The target was a DUF4259 domain-containing protein from Actinomycetes.

Target sequence: MDKWNTGPFDNEEAAELLDDIKEGAVPLKELLPTKGHRYLESDHGALVVAMAHLAGGNLPEGISDDQVAELQTPEAKDLLRQSLEAVLADGTVSGLYTEWQQEGEAKLHEWKAKSHIDLA

Starting nanobody (VHH), numbered sequentially along the chain: EVQLVESGGGLVQPGGSLRLSCAASGFAFKWYIMSWVRQAPGKGLEWVATINWRGNFKDYVDSVKGRFTISRDNAKKSLYLQMNSLRAEDTAVYYCARLHHNTGEIEYRGQGTLVTVSS

A model of the two together, with the target as the first chain:
């Protein structure tokens, strides 16, 4: 998966999601991992990080709360909180974790720090 | 506007194969669960197959399991149905469809492509 920095939107998957949100309807609720997932592939993990930040109110320019309202419900936030924890946990449950780990421990740590967000 | 355009249908003998294609436009295809449905002459619509947005979950009606394969290419905004070991009862108009996720009702479909399985 193409990525150019360690931030929550600094990858091709997140960037495409944001562009599509700006242009029209995206079924955001359908992109959430199923409860009880055991492994998230790297592209799905990137979406989890991006959606967690949208749910937490970190809205890039051109994205409004109305466009991401499906992610800001208590139910969506609960699922995103659990899924984000898994994405950032280790490579046995997260393909994205493995990809960052292969780039080196310094980059992995920076990515984890930027990706963490408290969802109230 | 949402458009779905099916192609690849035709006349084929029993035991033959066909590959159906569906070109999607006017919506963010990559993020949608997509389905194939069919309508045999004089009958209602029958669900055939579904593929999730990632392409890593696929499900089929029992009568086509092991013979049909659904797939997608998100870069080309395309949905496919590979049909092998075709039988006379597979004769139908096949539709590429986006189903409503809560009800399973068809939100959008194309004009369909006719598959005729005959000796």
């Amino acid at each position: 998966m193409d990525k150019w920095n360690t931030g929550p939107f600094d990858n091709e998957e997140a960037a495409e999601l944001l562009d599509d949100i700006k242009e029209g309807a995206v079924p955001l609720k359908e992109l959430l991992p199923t409860k009880g997932h055991r492994y998230l592939e790297s592209d799905h993990g990137a979406l989890v990080v991006a959606m967690a930040h949208l749910a937490g109110g970190n809205l890039p320019e051109g994205i409004s709360d109305d466009q991401v309202a499906e992610l800001q419900t208590p139910e969506a936030k609960d699922l995103l909180r659990q899924s984000l924890e898994a994405v950032l946990a280790d490579g046995t449950v997260s393909g994205l974790y493995t990809e960052w780990q292969q780039e080196g421990e310094a980059k992995l740590h920076e990515w984890k720090a930027k990706s963490h967000i408290d969802l109230a | 506007e949402v458009q779905l355009v099916e192609s690849g249908g035709g006349l084929v003998q029993p035991g033959g194969s066909l590959r159906l294609s569906c070109a999607a436009s006017g919506f963010a295809f990559k993020w949608y669960i997509m389905s194939w449905v069919r309508q045999a002459p004089g009958k209602g619509l029958e669900w055939v197959a579904t593929i999730n947005w990632r392409g890593n979950f696929k499900d089929y009606v029992d009568s086509v399991k092991g013979r049909f394969t659904i797939s997608r290419d998100n870069a080309k905004k395309s949905l496919y149905l590979q049909m092998n070991s075709l039988r006379a009862e597979d004769t139908a108009v096949y539709y590429c469809a986006r189903l409503h996720h809560n009800t399973g009702e068809i939100e959008y479909r194309g004009q369909g492509t006719l598959v005729t399985v005959s000796s």

All structures here were computed, so read every binding effect as a prediction and not a measurement.

## Round 1: Asn52Asp

With Asn52Asp, the binder ended up with worse predicted binding than the starting design. Asn52, in CDR2, had no stable contact with the target, and the variant could not be placed reliably, so contacts did not explain the drop. An added negative charge may have been unwelcome near a largely acidic site.

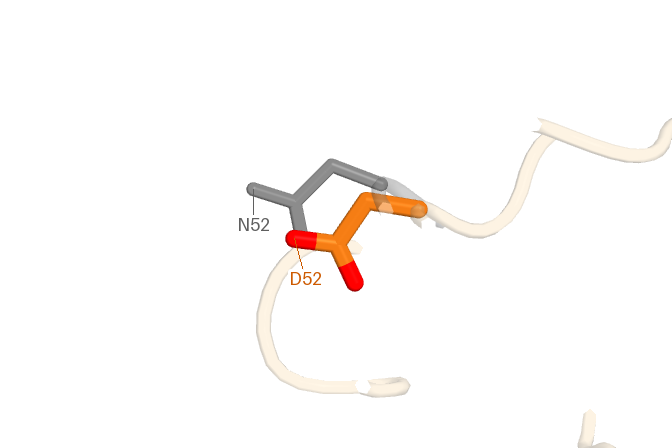
Asn52Asp is shown with the old side chain in gray and the new in orange, with no target residue (blue in the close-ups) near enough to draw. Each close-up shows one of several predicted models, with close polar atoms joined by dashes; the description keeps to bonds found in a majority of the models.

## Round 2: Trp53Gly

Benchmarked against the working design, still the starting sequence, Trp53Gly ranked far lower for predicted binding. Trp53 in CDR2 had rested against the target's Leu31, His44 and Leu47 and hydrogen-bonded to the backbone of its Glu30. The variant had no dependable binding pose, plausibly because glycine left that mostly nonpolar patch uncovered and loosened the loop.

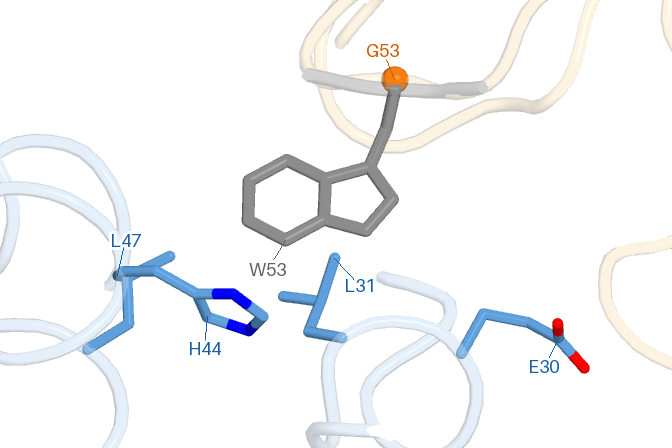
Trp53Gly is overlaid on the earlier design's pose, beside target Glu30, Leu31, His44 and Leu47.

## Round 3: Trp31Leu

The Trp31Leu variant's modelled affinity appeared far lower than the working design's. In CDR1, Trp31 had lain against target Glu16, Leu17, Asp20, Val26, Pro27, Leu31 and Leu47, with a hydrogen bond to Asp20. No convincing complex emerged with leucine. Although hydrophobic, it was probably too small to span this surface, and its side chain had no hydrogen-bond donor.

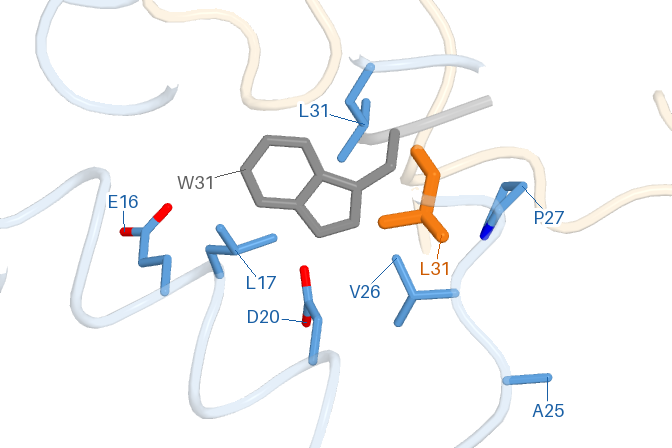
Trp31Leu is shown among target residues including Leu17, Asp20, Val26 and Pro27.

## Round 4: His101Asn

When His101Asn was made in CDR3, predicted binding went down. His101 had leaned on the target's Glu30, and the variant's position on the target was uncertain. The smaller amide may have been a poor substitute for the ring's contact surface. The starting sequence remained the working design.

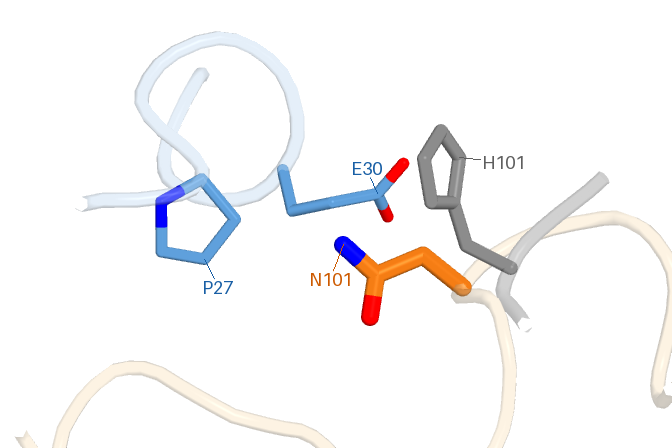
His101Asn is superimposed on the earlier design's pose, near target Pro27 and Glu30.

## Round 5: Phe57Glu

Phe57Glu probably improved binding, going by the prediction, and it entered the working design. Neither phenylalanine nor glutamate at this CDR2 position touched the target consistently, so the contacts offered no explanation. Replacing an aromatic ring with a charged group might have affected the loop indirectly.

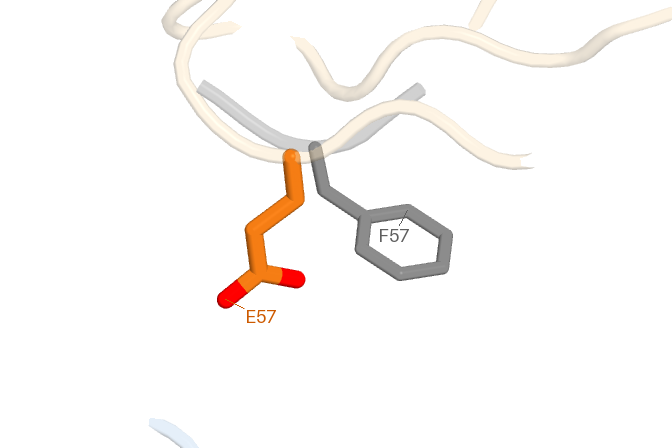
Phe57Glu is shown with no target residue close enough to draw.

## Round 6: Ile33Tyr

The Ile33Tyr variant's affinity was estimated to be close to that of the working design, and it was not kept. Ile33 in CDR1 only grazed the target's Glu30, and tyrosine did the same. Its ring and hydroxyl apparently found nothing more to engage.

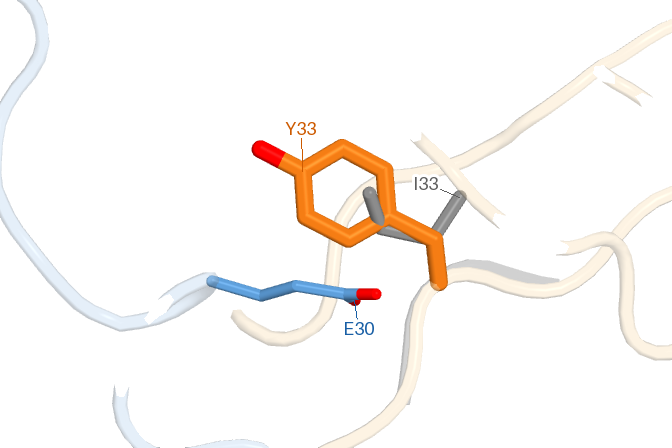
Ile33Tyr is shown next to target Glu30.

## Round 7: Tyr32Leu and Ile33Val

As for Tyr32Leu with Ile33Val, the binder was predicted to bind about as well as before, and neither was retained. Leucine took over the CDR1 tyrosine's packing against target Pro27, while valine brushed target Glu30 as isoleucine had. Elsewhere, binder Arg98 gained a salt bridge to Glu30 and binder Trp31 lost contact with Pro27, changes that may have offset each other.

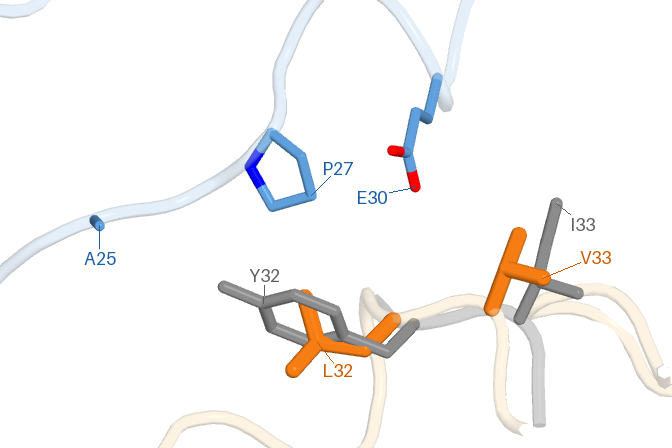
Tyr32Leu and Ile33Val are shown with target Ala25, Pro27 and Glu30.

## Round 8: Trp31Tyr

Set against the working design, Trp31Tyr ranked far lower for computed binding. Tryptophan's broad packing and its hydrogen bond to target Asp20 gave way to a model with no trustworthy pose. Since leucine had also fared badly, neither hydrophobicity nor aromaticity alone seemed sufficient. The site likely favored the size and shape of the indole.

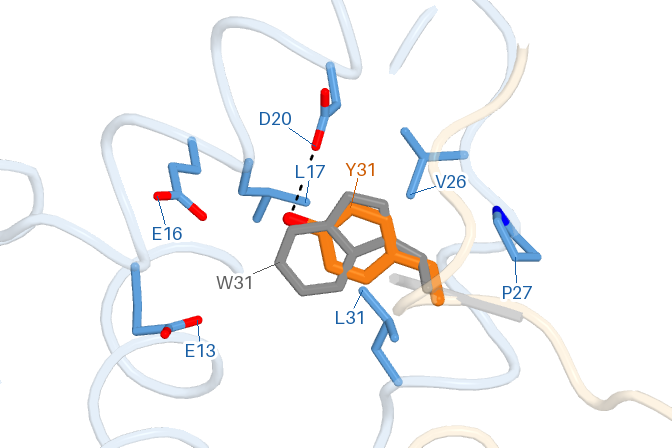
Trp31Tyr is shown among target residues including Glu16, Leu17, Asp20 and Val26.

## Round 9: Ile33Ala

The Ile33Ala variant's predicted affinity appeared higher, and the substitution joined Phe57Glu in the working design. Alanine gave up isoleucine's faint touch on target Glu30 and made no lasting contact of its own, leaving the gain unexplained by contacts. Simple crowding was not an obvious answer either, since the bulkier tyrosine had been tolerated.

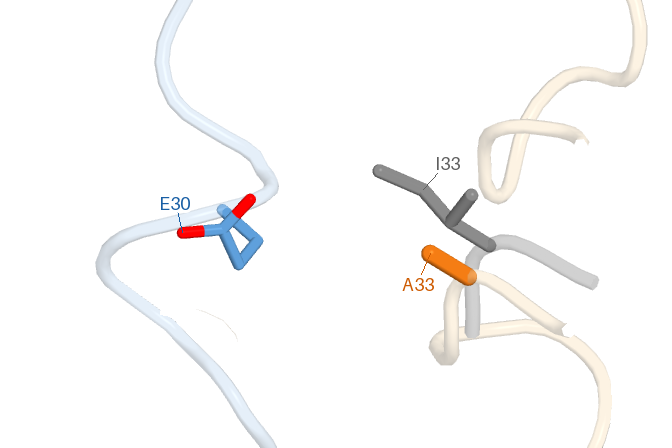
Ile33Ala is shown beside target Glu30.

## Round 10: Lys30His and Tyr32Ile

When Lys30His and Tyr32Ile were made together, modelled binding fell sharply. Lys30 in CDR1 had formed salt bridges with Glu13 and Glu16 on a target helix, whereas histidine only packed against and hydrogen-bonded to Glu16. Isoleucine stayed on target Pro27 but lacked tyrosine's hydrogen bond to the target's Ala25 backbone, and binder Trp31 slipped off Pro27. The lost salt bridges were a plausible cause, though this pair could not separate the effects.

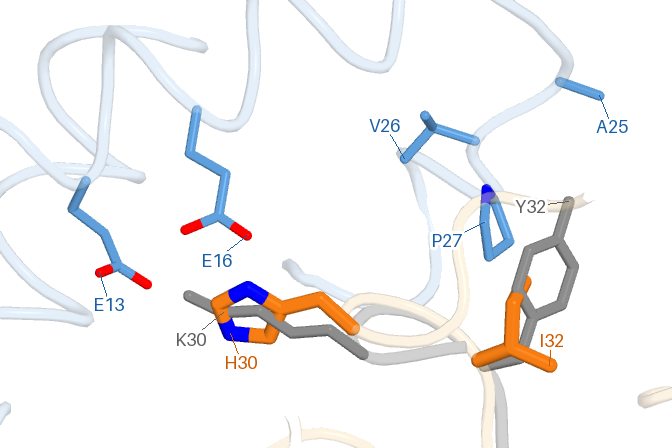
Lys30His and Tyr32Ile are shown with target Glu13, Glu16, Ala25, Val26 and Pro27.

## Round 11: Lys30Leu

Lys30Leu was predicted to impair binding severely. Leucine could not replace the salt bridges to target Glu13 and Glu16, and the variant found no well-defined placement. With Tyr32 untouched this time, losing the lysine was enough for a large drop, which suggested that its positive charge mattered more than its greasy stem.

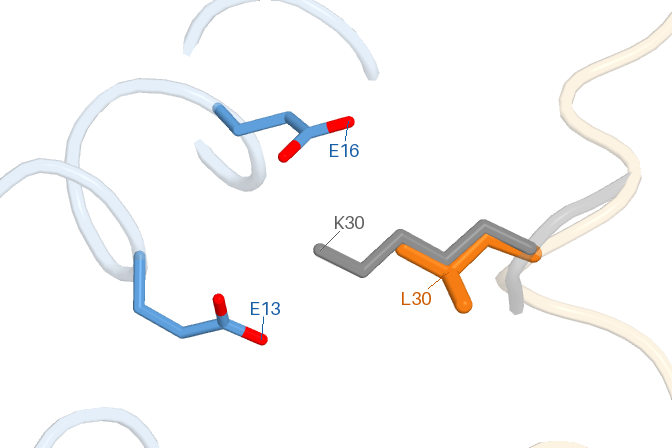
Lys30Leu is laid over the earlier design's pose, facing target Glu13 and Glu16.

## Round 12: His101Lys

The His101Lys variant's affinity was estimated to be near the working design's, so histidine stayed. Lysine preserved the packing against target Glu30 and added a salt bridge to it. An ion pair can cost as much in lost hydration and flexibility as it returns. Taken with the asparagine result, this hinted that packing mattered more than charge here.

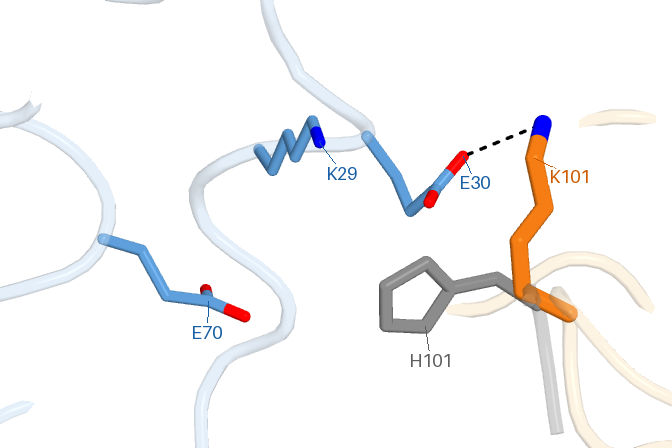
His101Lys is shown with target Lys29, Glu30 and Glu70.

## Round 13: Trp53Val

Compared with the working design, Trp53Val ranked far lower for predicted binding. As with glycine, no reliable bound arrangement emerged. The short, branched valine probably could not cover target Leu31, His44 and Leu47 as tryptophan had, so merely being nonpolar did not seem enough.

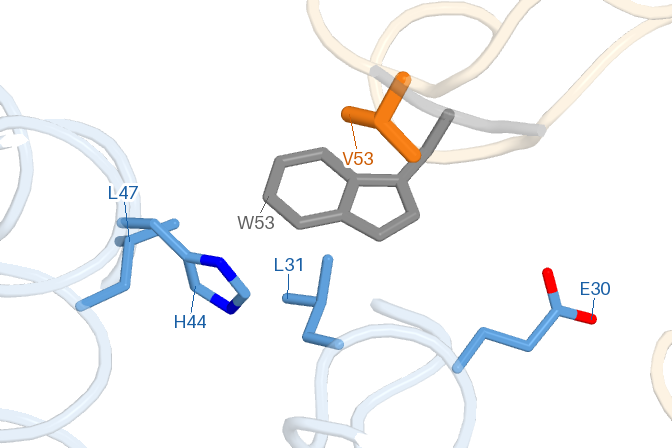
Trp53Val is shown against target Glu30, Leu31, His44 and Leu47.

## Round 14: Lys30Tyr and Trp31Pro

With Lys30Tyr and Trp31Pro, computed affinity appeared far lower than the working design's. The pair removed the charge facing target Glu13 and Glu16 along with the broadly packed indole, and the binding pose was left unresolved. Proline may also have distorted CDR1. Each position had already proved sensitive alone, so neither substitution could be singled out.

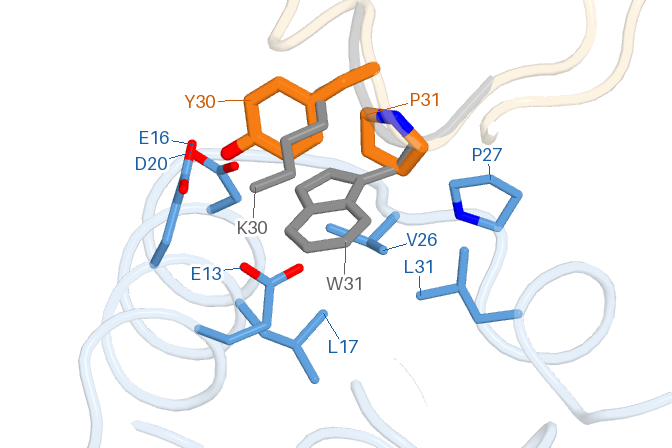
Lys30Tyr and Trp31Pro are overlaid on the earlier design's pose, near target residues including Glu13, Glu16, Leu17 and Asp20.

## Round 15: Trp53Phe and Arg54Asn

When Trp53Phe and Arg54Asn were made in CDR2, predicted binding went up, and both entered the working design. Phenylalanine still covered target Leu31, His44 and Leu47, though without tryptophan's hydrogen bond to the Glu30 backbone. Arg54 had formed salt bridges to target Glu41 and Asp43 and pressed on His44, while asparagine merely skimmed His44. Binder Glu57 also gained a hydrogen bond to target Thr34.

Read alongside glycine and valine, this suggested that position 53 needed an aromatic face more than a hydrogen bond. The loop may have settled more favorably, but neither substitution was tested alone, so the credit belonged to the pair.

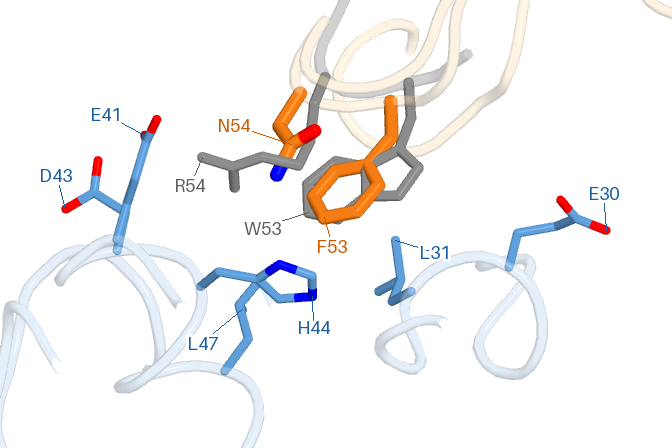
Trp53Phe and Arg54Asn are shown with target Glu30, Leu31, Glu41, Asp43, His44 and Leu47.

## Round 16: Ala28Thr

With Ala28Thr, the binder ended up binding worse in the prediction. Ala28 in CDR1 had sat against target Asp20, which threonine hardly touched. New contacts appeared elsewhere: binder Glu57 packed against target Thr34, while binder His101 packed against target Lys29 and binder Asn102 hydrogen-bonded to it. The branched side chain perhaps nudged the binder into a poorer fit despite those additions.

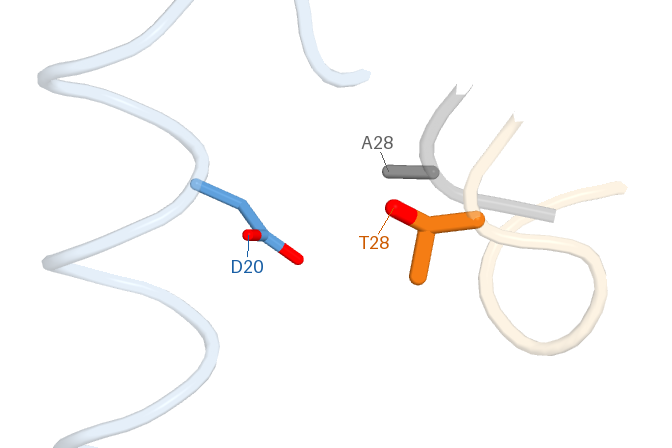
Ala28Thr is shown next to target Asp20.

## Round 17: Tyr32Met

Benchmarked against the working design, Tyr32Met ranked about equally for modelled binding and was not adopted. Methionine maintained the packing on target Pro27, but the hydrogen bond to the target's Ala25 backbone disappeared, as did binder Trp31's contact with Pro27. In possible compensation, target Glu30 gained a hydrogen bond from the binder's Ala33 backbone and a salt bridge from its Arg98.

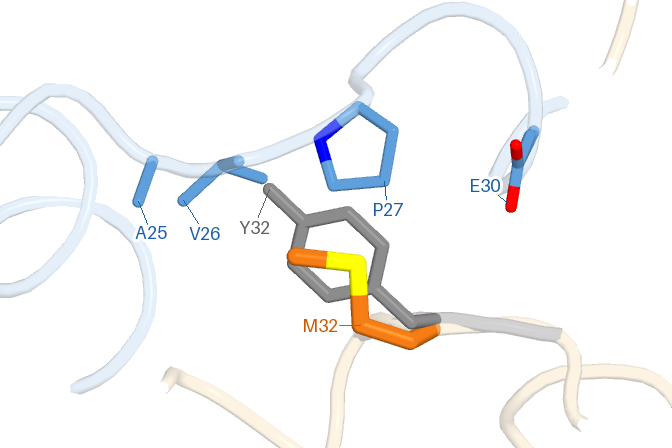
Tyr32Met is shown with target Ala25, Val26, Pro27 and Glu30.

## Round 18: Trp31Leu

Tried in the updated working design, Trp31Leu again showed far lower predicted affinity. Trp31 had still been making its extensive packing contacts and its hydrogen bond to target Asp20, and the leucine variant could not be positioned with any certainty. The substitutions kept since round 3 had apparently not eased the dependence on this indole.

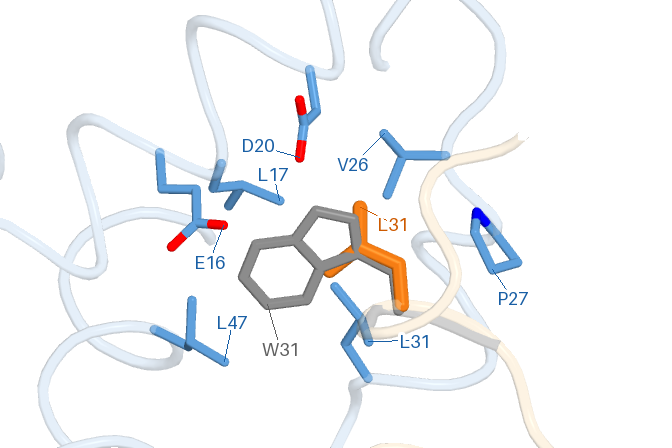
Trp31Leu is superimposed on the earlier design's pose, among target residues including Leu17, Asp20, Val26 and Leu47.

## Round 19: Tyr32Asn

Making Tyr32Asn lowered computed binding, so tyrosine stayed. Asparagine still lay against target Pro27, but the hydrogen bond to the target's Ala25 backbone was lost, and binder Trp31 no longer met Pro27. The leucine and methionine variants had held level with more nonpolar side chains and a new salt bridge from binder Arg98. This variant had neither, which may have made the difference.

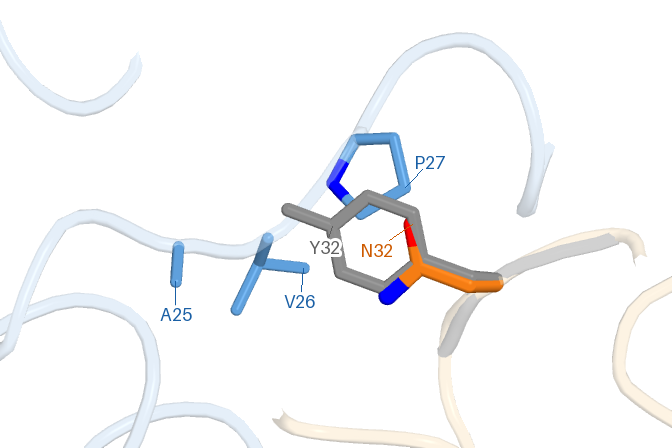
Tyr32Asn is shown beside target Ala25, Val26 and Pro27.

## The best design and what the predictions favored

The best design carried Ile33Ala, Trp53Phe, Arg54Asn and Phe57Glu. It ranked far above the start for predicted binding, with moderate confidence in its modelled interface.

Its sequence: EVQLVESGGGLVQPGGSLRLSCAASGFAFKWYAMSWVRQAPGKGLEWVATINFNGNEKDYVDSVKGRFTISRDNAKKSLYLQMNSLRAEDTAVYYCARLHHNTGEIEYRGQGTLVTVSS

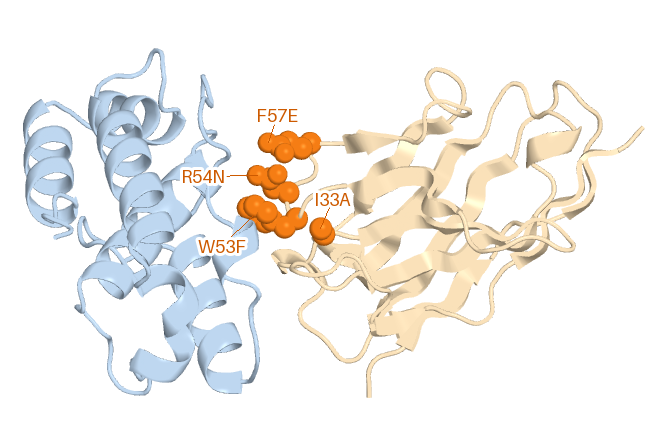
The whole final complex is shown with the target in pale blue, the binder in pale orange and the side chains that differ from the start as orange spheres.

The predictions favored a binder built around positions 30, 31 and 53. Lys30 supplied a positive charge for target Glu13 and Glu16. Trp31 spread across the target surface around Leu17, Val26 and Pro27 while hydrogen-bonding to Asp20, and no replacement tried came close. Position 53 called for an aromatic ring over target Leu31, His44 and Leu47, with phenylalanine doing best when paired with Asn54.

Around that core, the models preferred small alanines at binder positions 28 and 33, and glutamate at 57, which eventually reached target Thr34. Binder position 32 accepted tyrosine or methionine against target Pro27, or leucine alongside Val33, and position 101 accepted histidine or lysine against target Glu30.

The main things to avoid, by these predictions, were replacing Trp31, removing the charge at 30 and putting a small side chain at 53. Threonine at 28, aspartate at 52 and asparagine at 32 or 101 carried smaller but clear penalties.